Engineer: A tyrosine sits on one of the target's helices, right in the binding site. What protein is this, and what binds there?

Analyst: The target is YhbY, a ribosome assembly RNA-binding protein from Syntrophobacteraceae, and the candidate binder is a nanobody. All structures and outcomes here are computed, so real binding may differ.

Engineer: The target sequence is: MREARNGRSKGPWWQEGVDLSTLAWEPRPSGELTGKQRGYLKSLAHTLDPVVHIGQEGVTAAVVSEIRKQLLHHELIKVKWLGLSGEDGPKKAQARDLARTVGAHFVQLVGHMVVLYRAPDAGALEEGRAPKIPLPSAS

The starting nanobody, numbered sequentially, is: EVQLVESGGGLVQAGGSLRLSCAASGSISSARGVGWYRQAPGKQRVVVASILGNGRIYYSNSVKGRFTISRDNAKNTVYLQMNSLKPEDTAVYYCWLYRSRGNSYWGQGTQVTVSS

In silico complex, binder last:
Amino acid sequence: MREARNGRSKGPWWQEGVDLSTLAWEPRPSGELTGKQRGYLKSLAHTLDPVVHIGQEGVTAAVVSEIRKQLLHHELIKVKWLGLSGEDGPKKAQARDLARTVGAHFVQLVGHMVVLYRAPDAGALEEGRAPKIPLPSAS
Amino acid sequence: EVQLVESGGGLVQAGGSLRLSCAASGSISSARGVGWYRQAPGKQRVVVASILGNGRIYYSNSVKGRFTISRDNAKNTVYLQMNSLKPEDTAVYYCWLYRSRGNSYWGQGTQVTVSS
């Protein structure tokens, strides 16, 4: 974890004073979702309820921590981001940056809903724990 | 908490057919995904067929045209009709249920063994 000031993100969705050092998180997943895998996740997510809302304060450390917690529980989640606007760049790019920040794959942006996916960590899989959503094969 | 119980597995000759059933202890009508996964010894559990939240039906390439997934919401039951079975279909078959809050449930599995 980086020190809060020296590790502060300069992205438009981070606010002054957010302490990223408290966000212990494994490295982002390597590789990208295949089109088949992304399509599977989009189809599964279609009617999911959002489990996290990003409010007026934007993407805070508390929001990031809650998103990561929900990803560990559910692997695939929907985040409602009502304040998402084009003022800080294209909305999809901002949603992808959120995914990178929380250590998840970006699946989809529909309106103000960001769909994120993170598979179980490699250690959990090696211990024999089944994923909640085993994806179609990459090939 | 939802419990899933698979049945209909067994030993069958190549070319034969089996129908798997999965009885759920609760309503499946609100499920965002229902399906069948399988796991051979020493391998990861992989998707066979699923009915997804947008109504799309997914089949893995290895079973397309041979397997058919269906469900009966009144009976809270998911089915897998398996035709033209091959030895490579040998696995434990697991029923899978995915709920609107992102919770996932698994059955204990039923063995399918296809002899050559």
């Amino acid at each position: 974890m980086r020190e809060a000031r020296n590790g502060r993100s300069k992205g438009p969705w981070w606010q002054e004073g957010v302490d990223l050092s408290t966000l212990a998180w494994e490295p982002r997943p390597s590789g990208e979702l295949t089109g088949k895998q992304r399509g599977y996740l989009k189809s599964l997510a279609h009617t999911l309820d959002p489990v996290v809302h990003i409010g007026q304060e934007g993407v805070t450390a508390a929001v990031v921590s809650e998103i990561r917690k929900q990803l560990l529980h559910h692997e695939l989640i929907k985040v409602k981001w009502l304040g998402l606007s084009g003022e800080d760049g294209p909305k999809k790019a901002q949603a992808r940056d959120l995914a990178r920040t929380v250590g998840a794959h970006f699946v989809q942006l529909v309106g103000h809903m960001v769909v994120l996916y993170r598979a179980p960590d490699a250690g959990a899989l090696e211990e024999g724990r089944a994923p909640k959503i085993p994806l179609p094969s990459a090939s | 908490e939802v419990q899933l119980v698979e049945s209909g597995g067994g030993l069958v000759q190549a070319g034969g057919s089996l129908r798997l059933s999965c009885a759920a202890s609760g309503s499946i009508s609100s499920a965002r995904g229902v399906g069948w996964y399988r796991q051979a010894p020493g391998k990861q559990r992989v998707v066979v067929a699923s009915i997804l939240g947008n109504g799309r039906i997914y089949y893995s390439n290895s079973v397309k045209g041979r397997f058919t997934i269906s469900r009966d919401n009144a009976k809270n039951t998911v089915y897998l009709q398996m035709n033209s079975l091959k030895p490579e279909d040998t696995a434990v078959y697991y029923c899978w249920l995915y709920r609107s809050r992102g919770n996932s449930y698994w059955g204990q599995g039923t063995q399918v063994t296809v002899s050559s």

Each round tests a swap against the reference, the best design so far. How does G33→I, in CDR1, compare?

Analyst: It falls far short in predicted affinity. The glycine only grazes target L44, and with isoleucine no reliable binding pose emerges. There is probably no room for a bulky side chain.

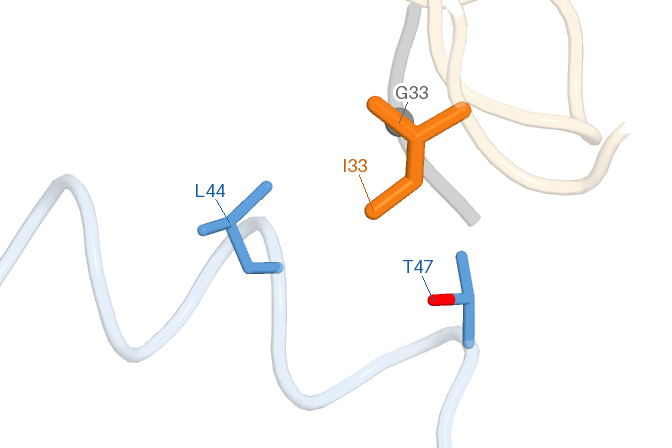
G33→I near target L44 and T47, with the old side chain gray, the new orange and target residues blue. Each close-up shows one of several predicted models, with close polar atoms joined by dashes; the discussion ignores those that don't recur across predictions.

Engineer: Is binding stronger or weaker with Y98→N, in CDR3?

Analyst: Weaker, by prediction. The tyrosine rests against target L44, L48 and I133, while asparagine reaches only L44. A small polar group seems a poor match for this greasy patch.

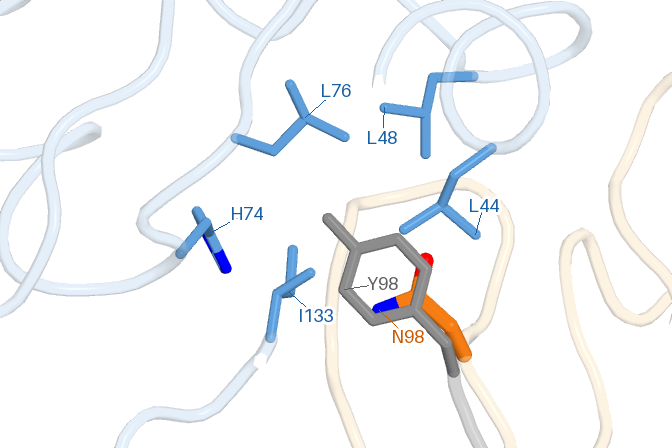
Y98→N with target L44, L48 and I133.

Engineer: Would you expect L52→A, in CDR2, to help?

Analyst: No, it should hinder engagement severely. The leucine lies against target Y40 and S43, and the alanine variant finds no dependable pose. A methyl group likely leaves too much space unfilled.

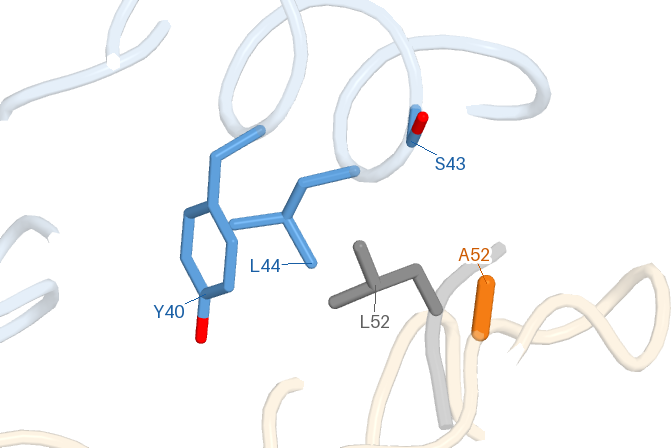
L52→A laid onto the earlier pose, with target Y40, S43 and L44.

Engineer: Is Y98→L beneficial, detrimental or neutral?

Analyst: Beneficial in the predictions, so it becomes the reference. Leucine keeps only the contact with target L48, but binder R32 now touches L48 too, R101 reaches V51, and W106 hydrogen-bonds to P131's backbone. Binder G53 and N54 lose their backbone bonds to target S43. A smaller hydrophobic group may let the nanobody settle differently.

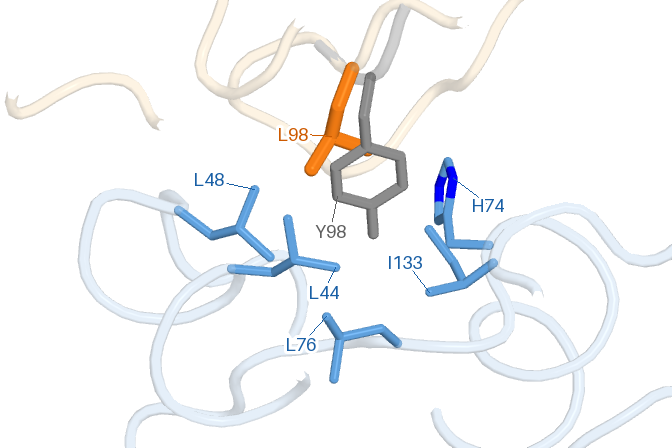
Y98→L with target L44, L48 and I133.

Engineer: Does G102→E, in CDR3, cost us anything?

Analyst: Yes, predicted binding drops. Glycine's backbone hydrogen-bonds to target H74. Glutamate leans on L48 and H74 without that bond, and binder S100 loses its backbone pairing with target D49. The added contact apparently cannot repay those losses.

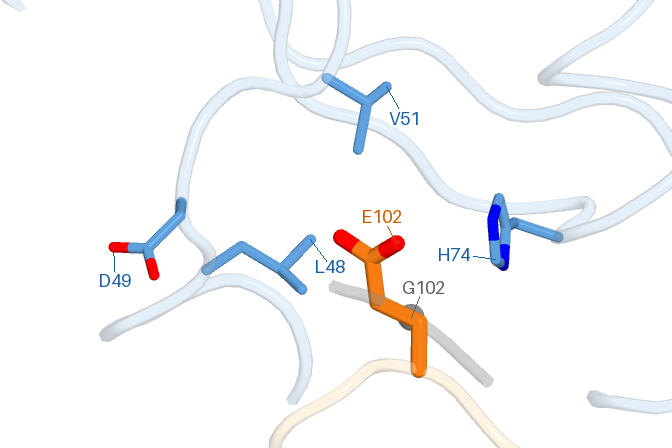
G102→E with target L48, D49 and H74.

Engineer: What is the expected effect of N54→D, in CDR2?

Analyst: It is expected to enhance binding, and is carried forward. The asparagine only skims target H46 and T47. Aspartate nestles against S43 and H46 and hydrogen-bonds to S43, while the backbone bonds from binder positions 53 and 54 to S43 return. The carboxylate, a good acceptor, may anchor the loop.

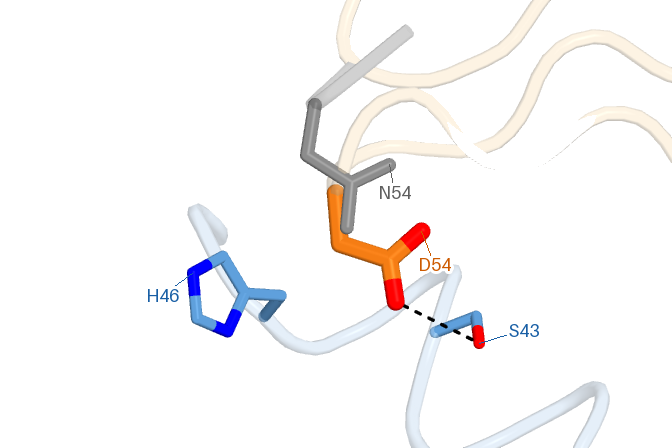
N54→D with target S43 and H46, the old binder laid onto the new pose.

Engineer: How does R56→N, also in CDR2, compare?

Analyst: Its predicted affinity closely matches the reference, which stays. Both residues merely brush target S43, so the position seems to contribute little here.

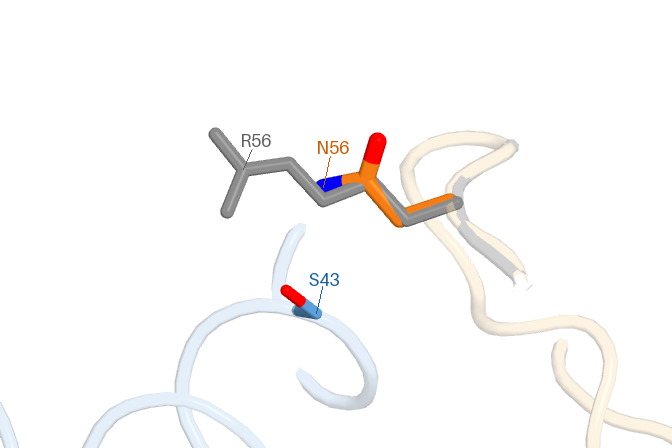
R56→N beside target S43.

Engineer: Stronger or weaker with S100→R, in CDR3?

Analyst: Neither; the prediction is about equal, so serine stays. Arginine keeps the backbone bond to target D49 and adds a salt bridge to it. Such pairs can gain little when they must compete with water, which may apply here.

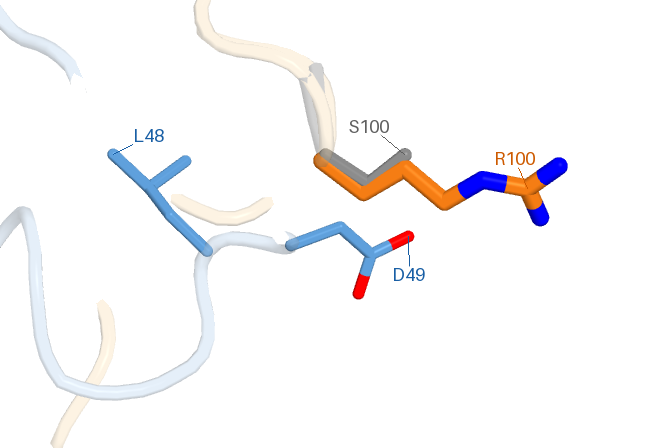
S100→R with target L48 and D49.

Engineer: Should G53→A, in CDR2, help?

Analyst: No, it is predicted to hinder engagement. Glycine pairs its backbone with that of target S43. Alanine makes only glancing contact from S43 to T47, and both its backbone bond and binder D54's disappear. Even a methyl seems to hold the loop off the helix.

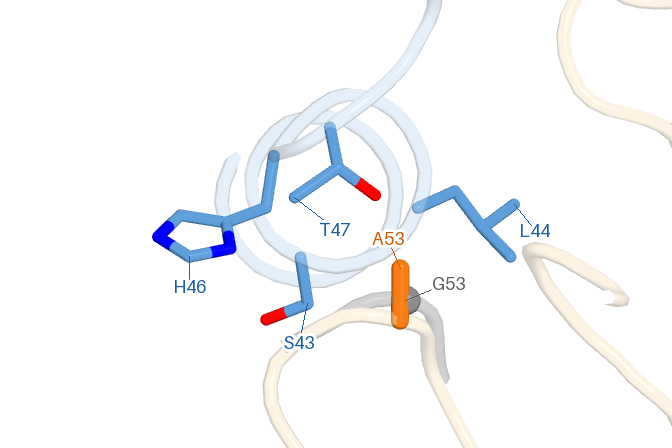
G53→A with target S43, L44, H46 and T47.

Engineer: Which label fits R32→S, in CDR1?

Analyst: Beneficial, as modelled, making it the new reference. Arginine lies along target T47 and L48 and bonds to T47's backbone; serine simply hydrogen-bonds to T47. Binder R45, Y58 and W96 gain contact with target A130, K36 and I133 respectively, although R101 lets go of V51 and W106 loses its P131 bond. Shedding bulk may improve the seating elsewhere.

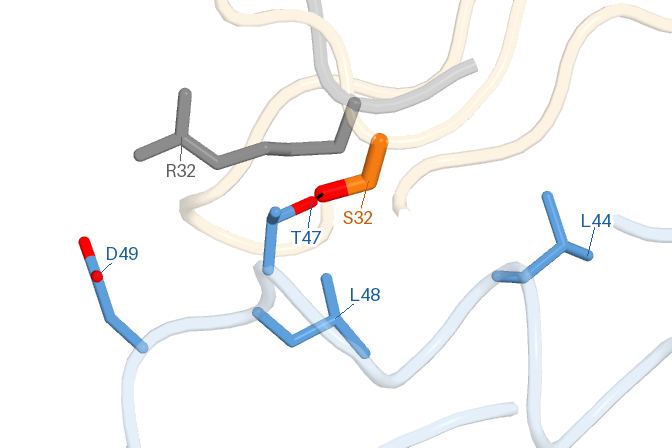
R32→S with target T47 and L48.

Engineer: Is there a cost to G102→P?

Analyst: No, predicted binding holds without improving, so glycine stays. Proline preserves the backbone bond to target H74 and touches L48, V51 and H74. Binder N103 loses its own bond to H74 while W106 regains one to target P131, perhaps an even trade.

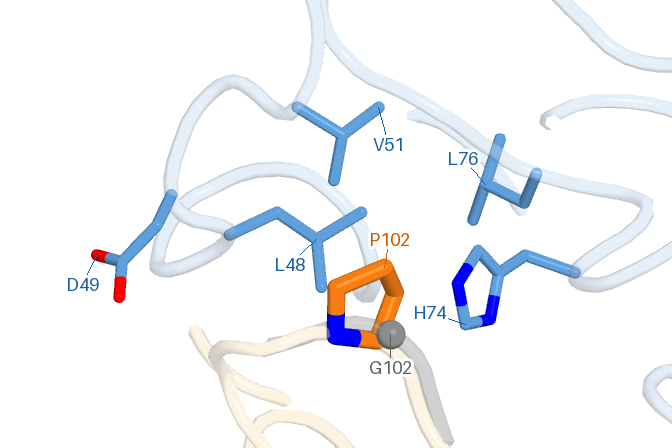
G102→P with target L48, V51 and H74.

Engineer: And the expected effect of G102→R?

Analyst: It is expected to diminish binding. Arginine touches target V51 and H74, but neither its backbone nor binder N103 bonds to H74 any longer. Both charges fare poorly here, which suggests that the backbone bond, kept by glycine and proline, matters more than charge sign.

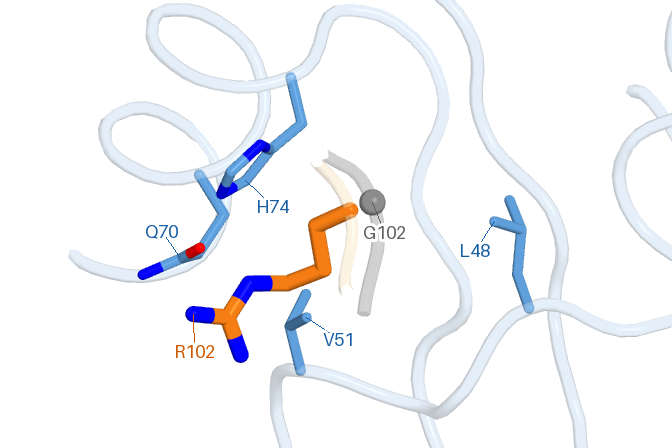
G102→R with target L48, V51 and H74.

Engineer: How does L52→P compare with the reference?

Analyst: Predicted affinity is about level, so leucine stays. Proline keeps contact with target S43 and L44 but leaves Y40, and the neighboring backbone bonds to S43 go. Binder S32 and W106 gain bonds to the backbones of target T47 and P131, possibly compensating. The ring may supply bulk that alanine lacks.

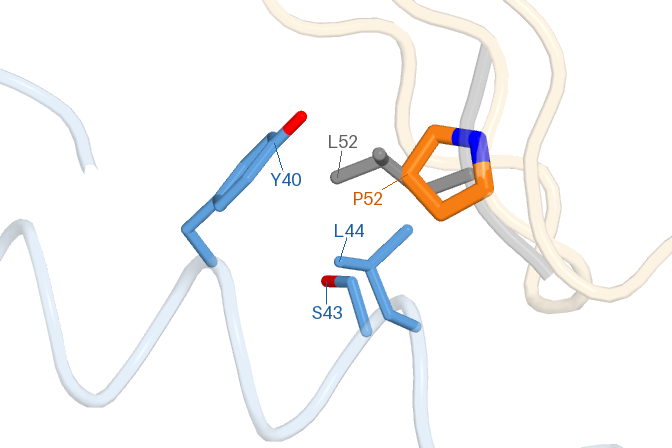
L52→P with target Y40, S43 and L44.

Engineer: Stronger or weaker with L98→I?

Analyst: Weaker, in the prediction. Leucine now rests on target L44 and I133, as does isoleucine, so direct contacts don't explain it. Elsewhere, despite some new hydrogen bonds, binder R45, N103 and S104 lose contacts with target A130, H74 and K132 respectively. Branching near the backbone may nudge CDR3.

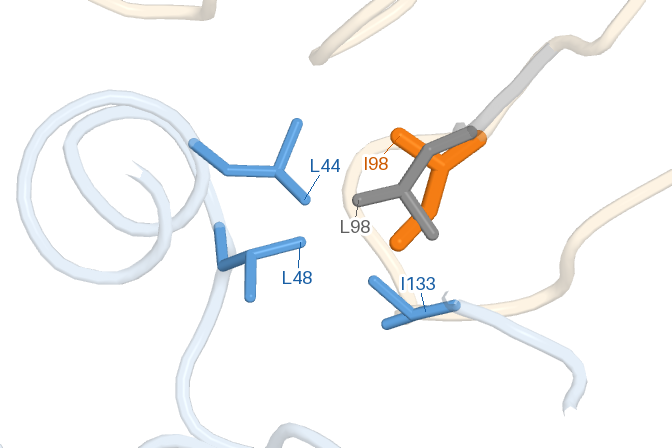
L98→I with target L44, L48 and I133.

Engineer: Would S104→T, in CDR3, help?

Analyst: No, modelled engagement seems unaffected, and serine stays. Threonine still touches target K132 but drops the hydrogen bond to its backbone. Contacts with target A130 and the N103 bond to H74 also go, so these appear dispensable.

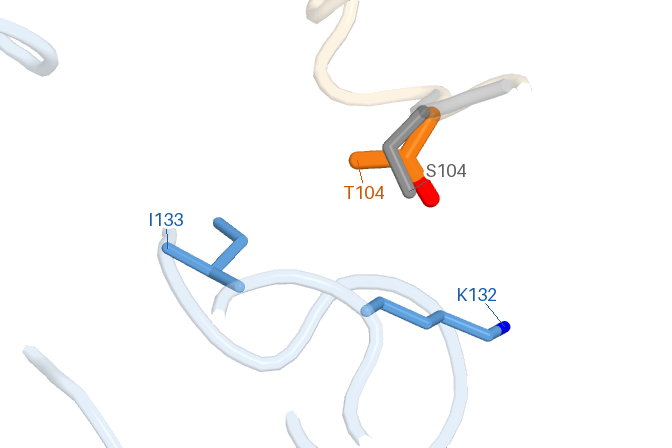
S104→T with target K132 and I133.

Engineer: What label would you give G33→E?

Analyst: Strongly detrimental, as computed. Where glycine sits just beside target L44, glutamate finds no stable partner, and the pose shifts. Binder S32 loses its bond to target T47, Y37 its bond to P134, and S50 its snug fit against Y40. As with isoleucine, size is the likely problem.

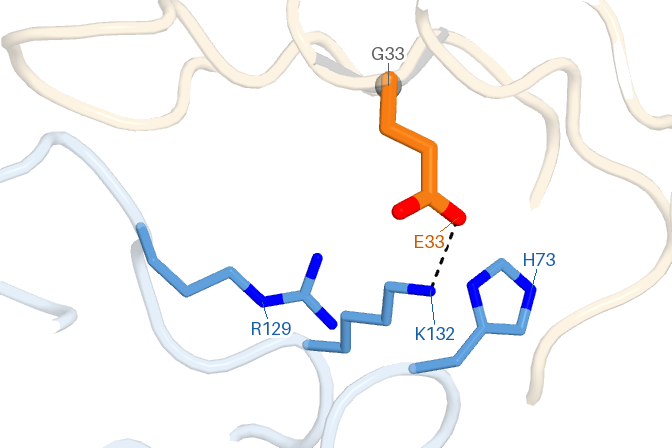
G33→E with target H73, R129 and K132, the old binder laid onto the new pose.

Engineer: Does G53→I cost us anything?

Analyst: Yes, a great deal of predicted binding. Isoleucine presses on target T47 in place of glycine's backbone bond to S43. Binder D54 loses its backbone bond too, and L52 parts from target Y40. The penalty exceeds alanine's, consistent with crowding.

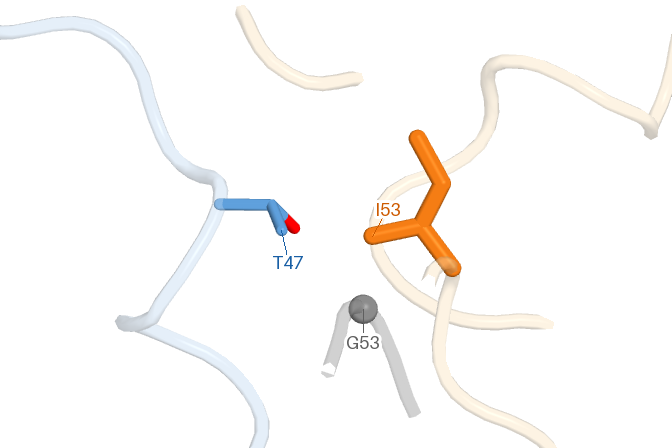
G53→I with target T47, the old binder laid onto the new pose.

Engineer: Which design comes out best overall?

Analyst: R32→S/N54→D/Y98→L, which is predicted to bind far better than the start, with a confidently modelled interface.

Its sequence is: EVQLVESGGGLVQAGGSLRLSCAASGSISSASGVGWYRQAPGKQRVVVASILGDGRIYYSNSVKGRFTISRDNAKNTVYLQMNSLKPEDTAVYYCWLLRSRGNSYWGQGTQVTVSS

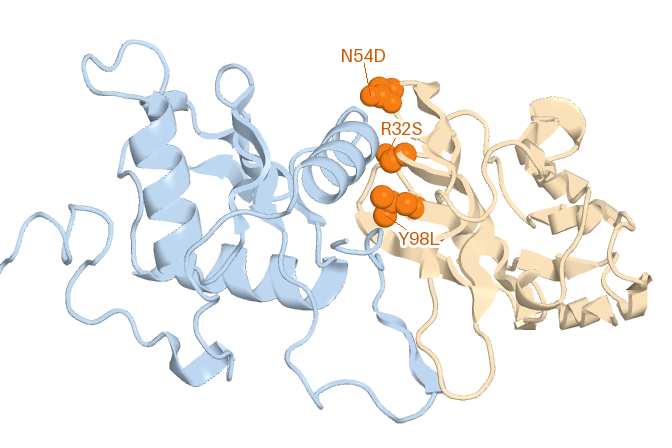
The final complex, target pale blue and binder pale orange, with the side chains at 32, 54 and 98 as orange spheres.

Engineer: So what does this target want from a binder?

Analyst: The predictions favor a close fit around the helix bearing target Y40, S43 and L44. Binder Y37 and S50 hydrogen-bond to Y40, with V47 and Y58 alongside, while W96 and W106 cover the target's loop from K132 to P134. Those positions go unswapped, so their preferences remain open.

Among the tested binder positions, the predictions favor glycine at 33 and 53, serine at 32 facing target T47, and aspartate at 54 facing S43 and H46. Position 52 takes leucine or proline, and 98 does best with leucine against the hydrophobic patch. At 102, glycine or proline keeps the backbone bond to target H74. Positions 56, 100 and 104 tolerate the swaps tried.

They argue against added bulk at 33 or 53, alanine at 52, asparagine or isoleucine at 98, and long charged side chains at 102.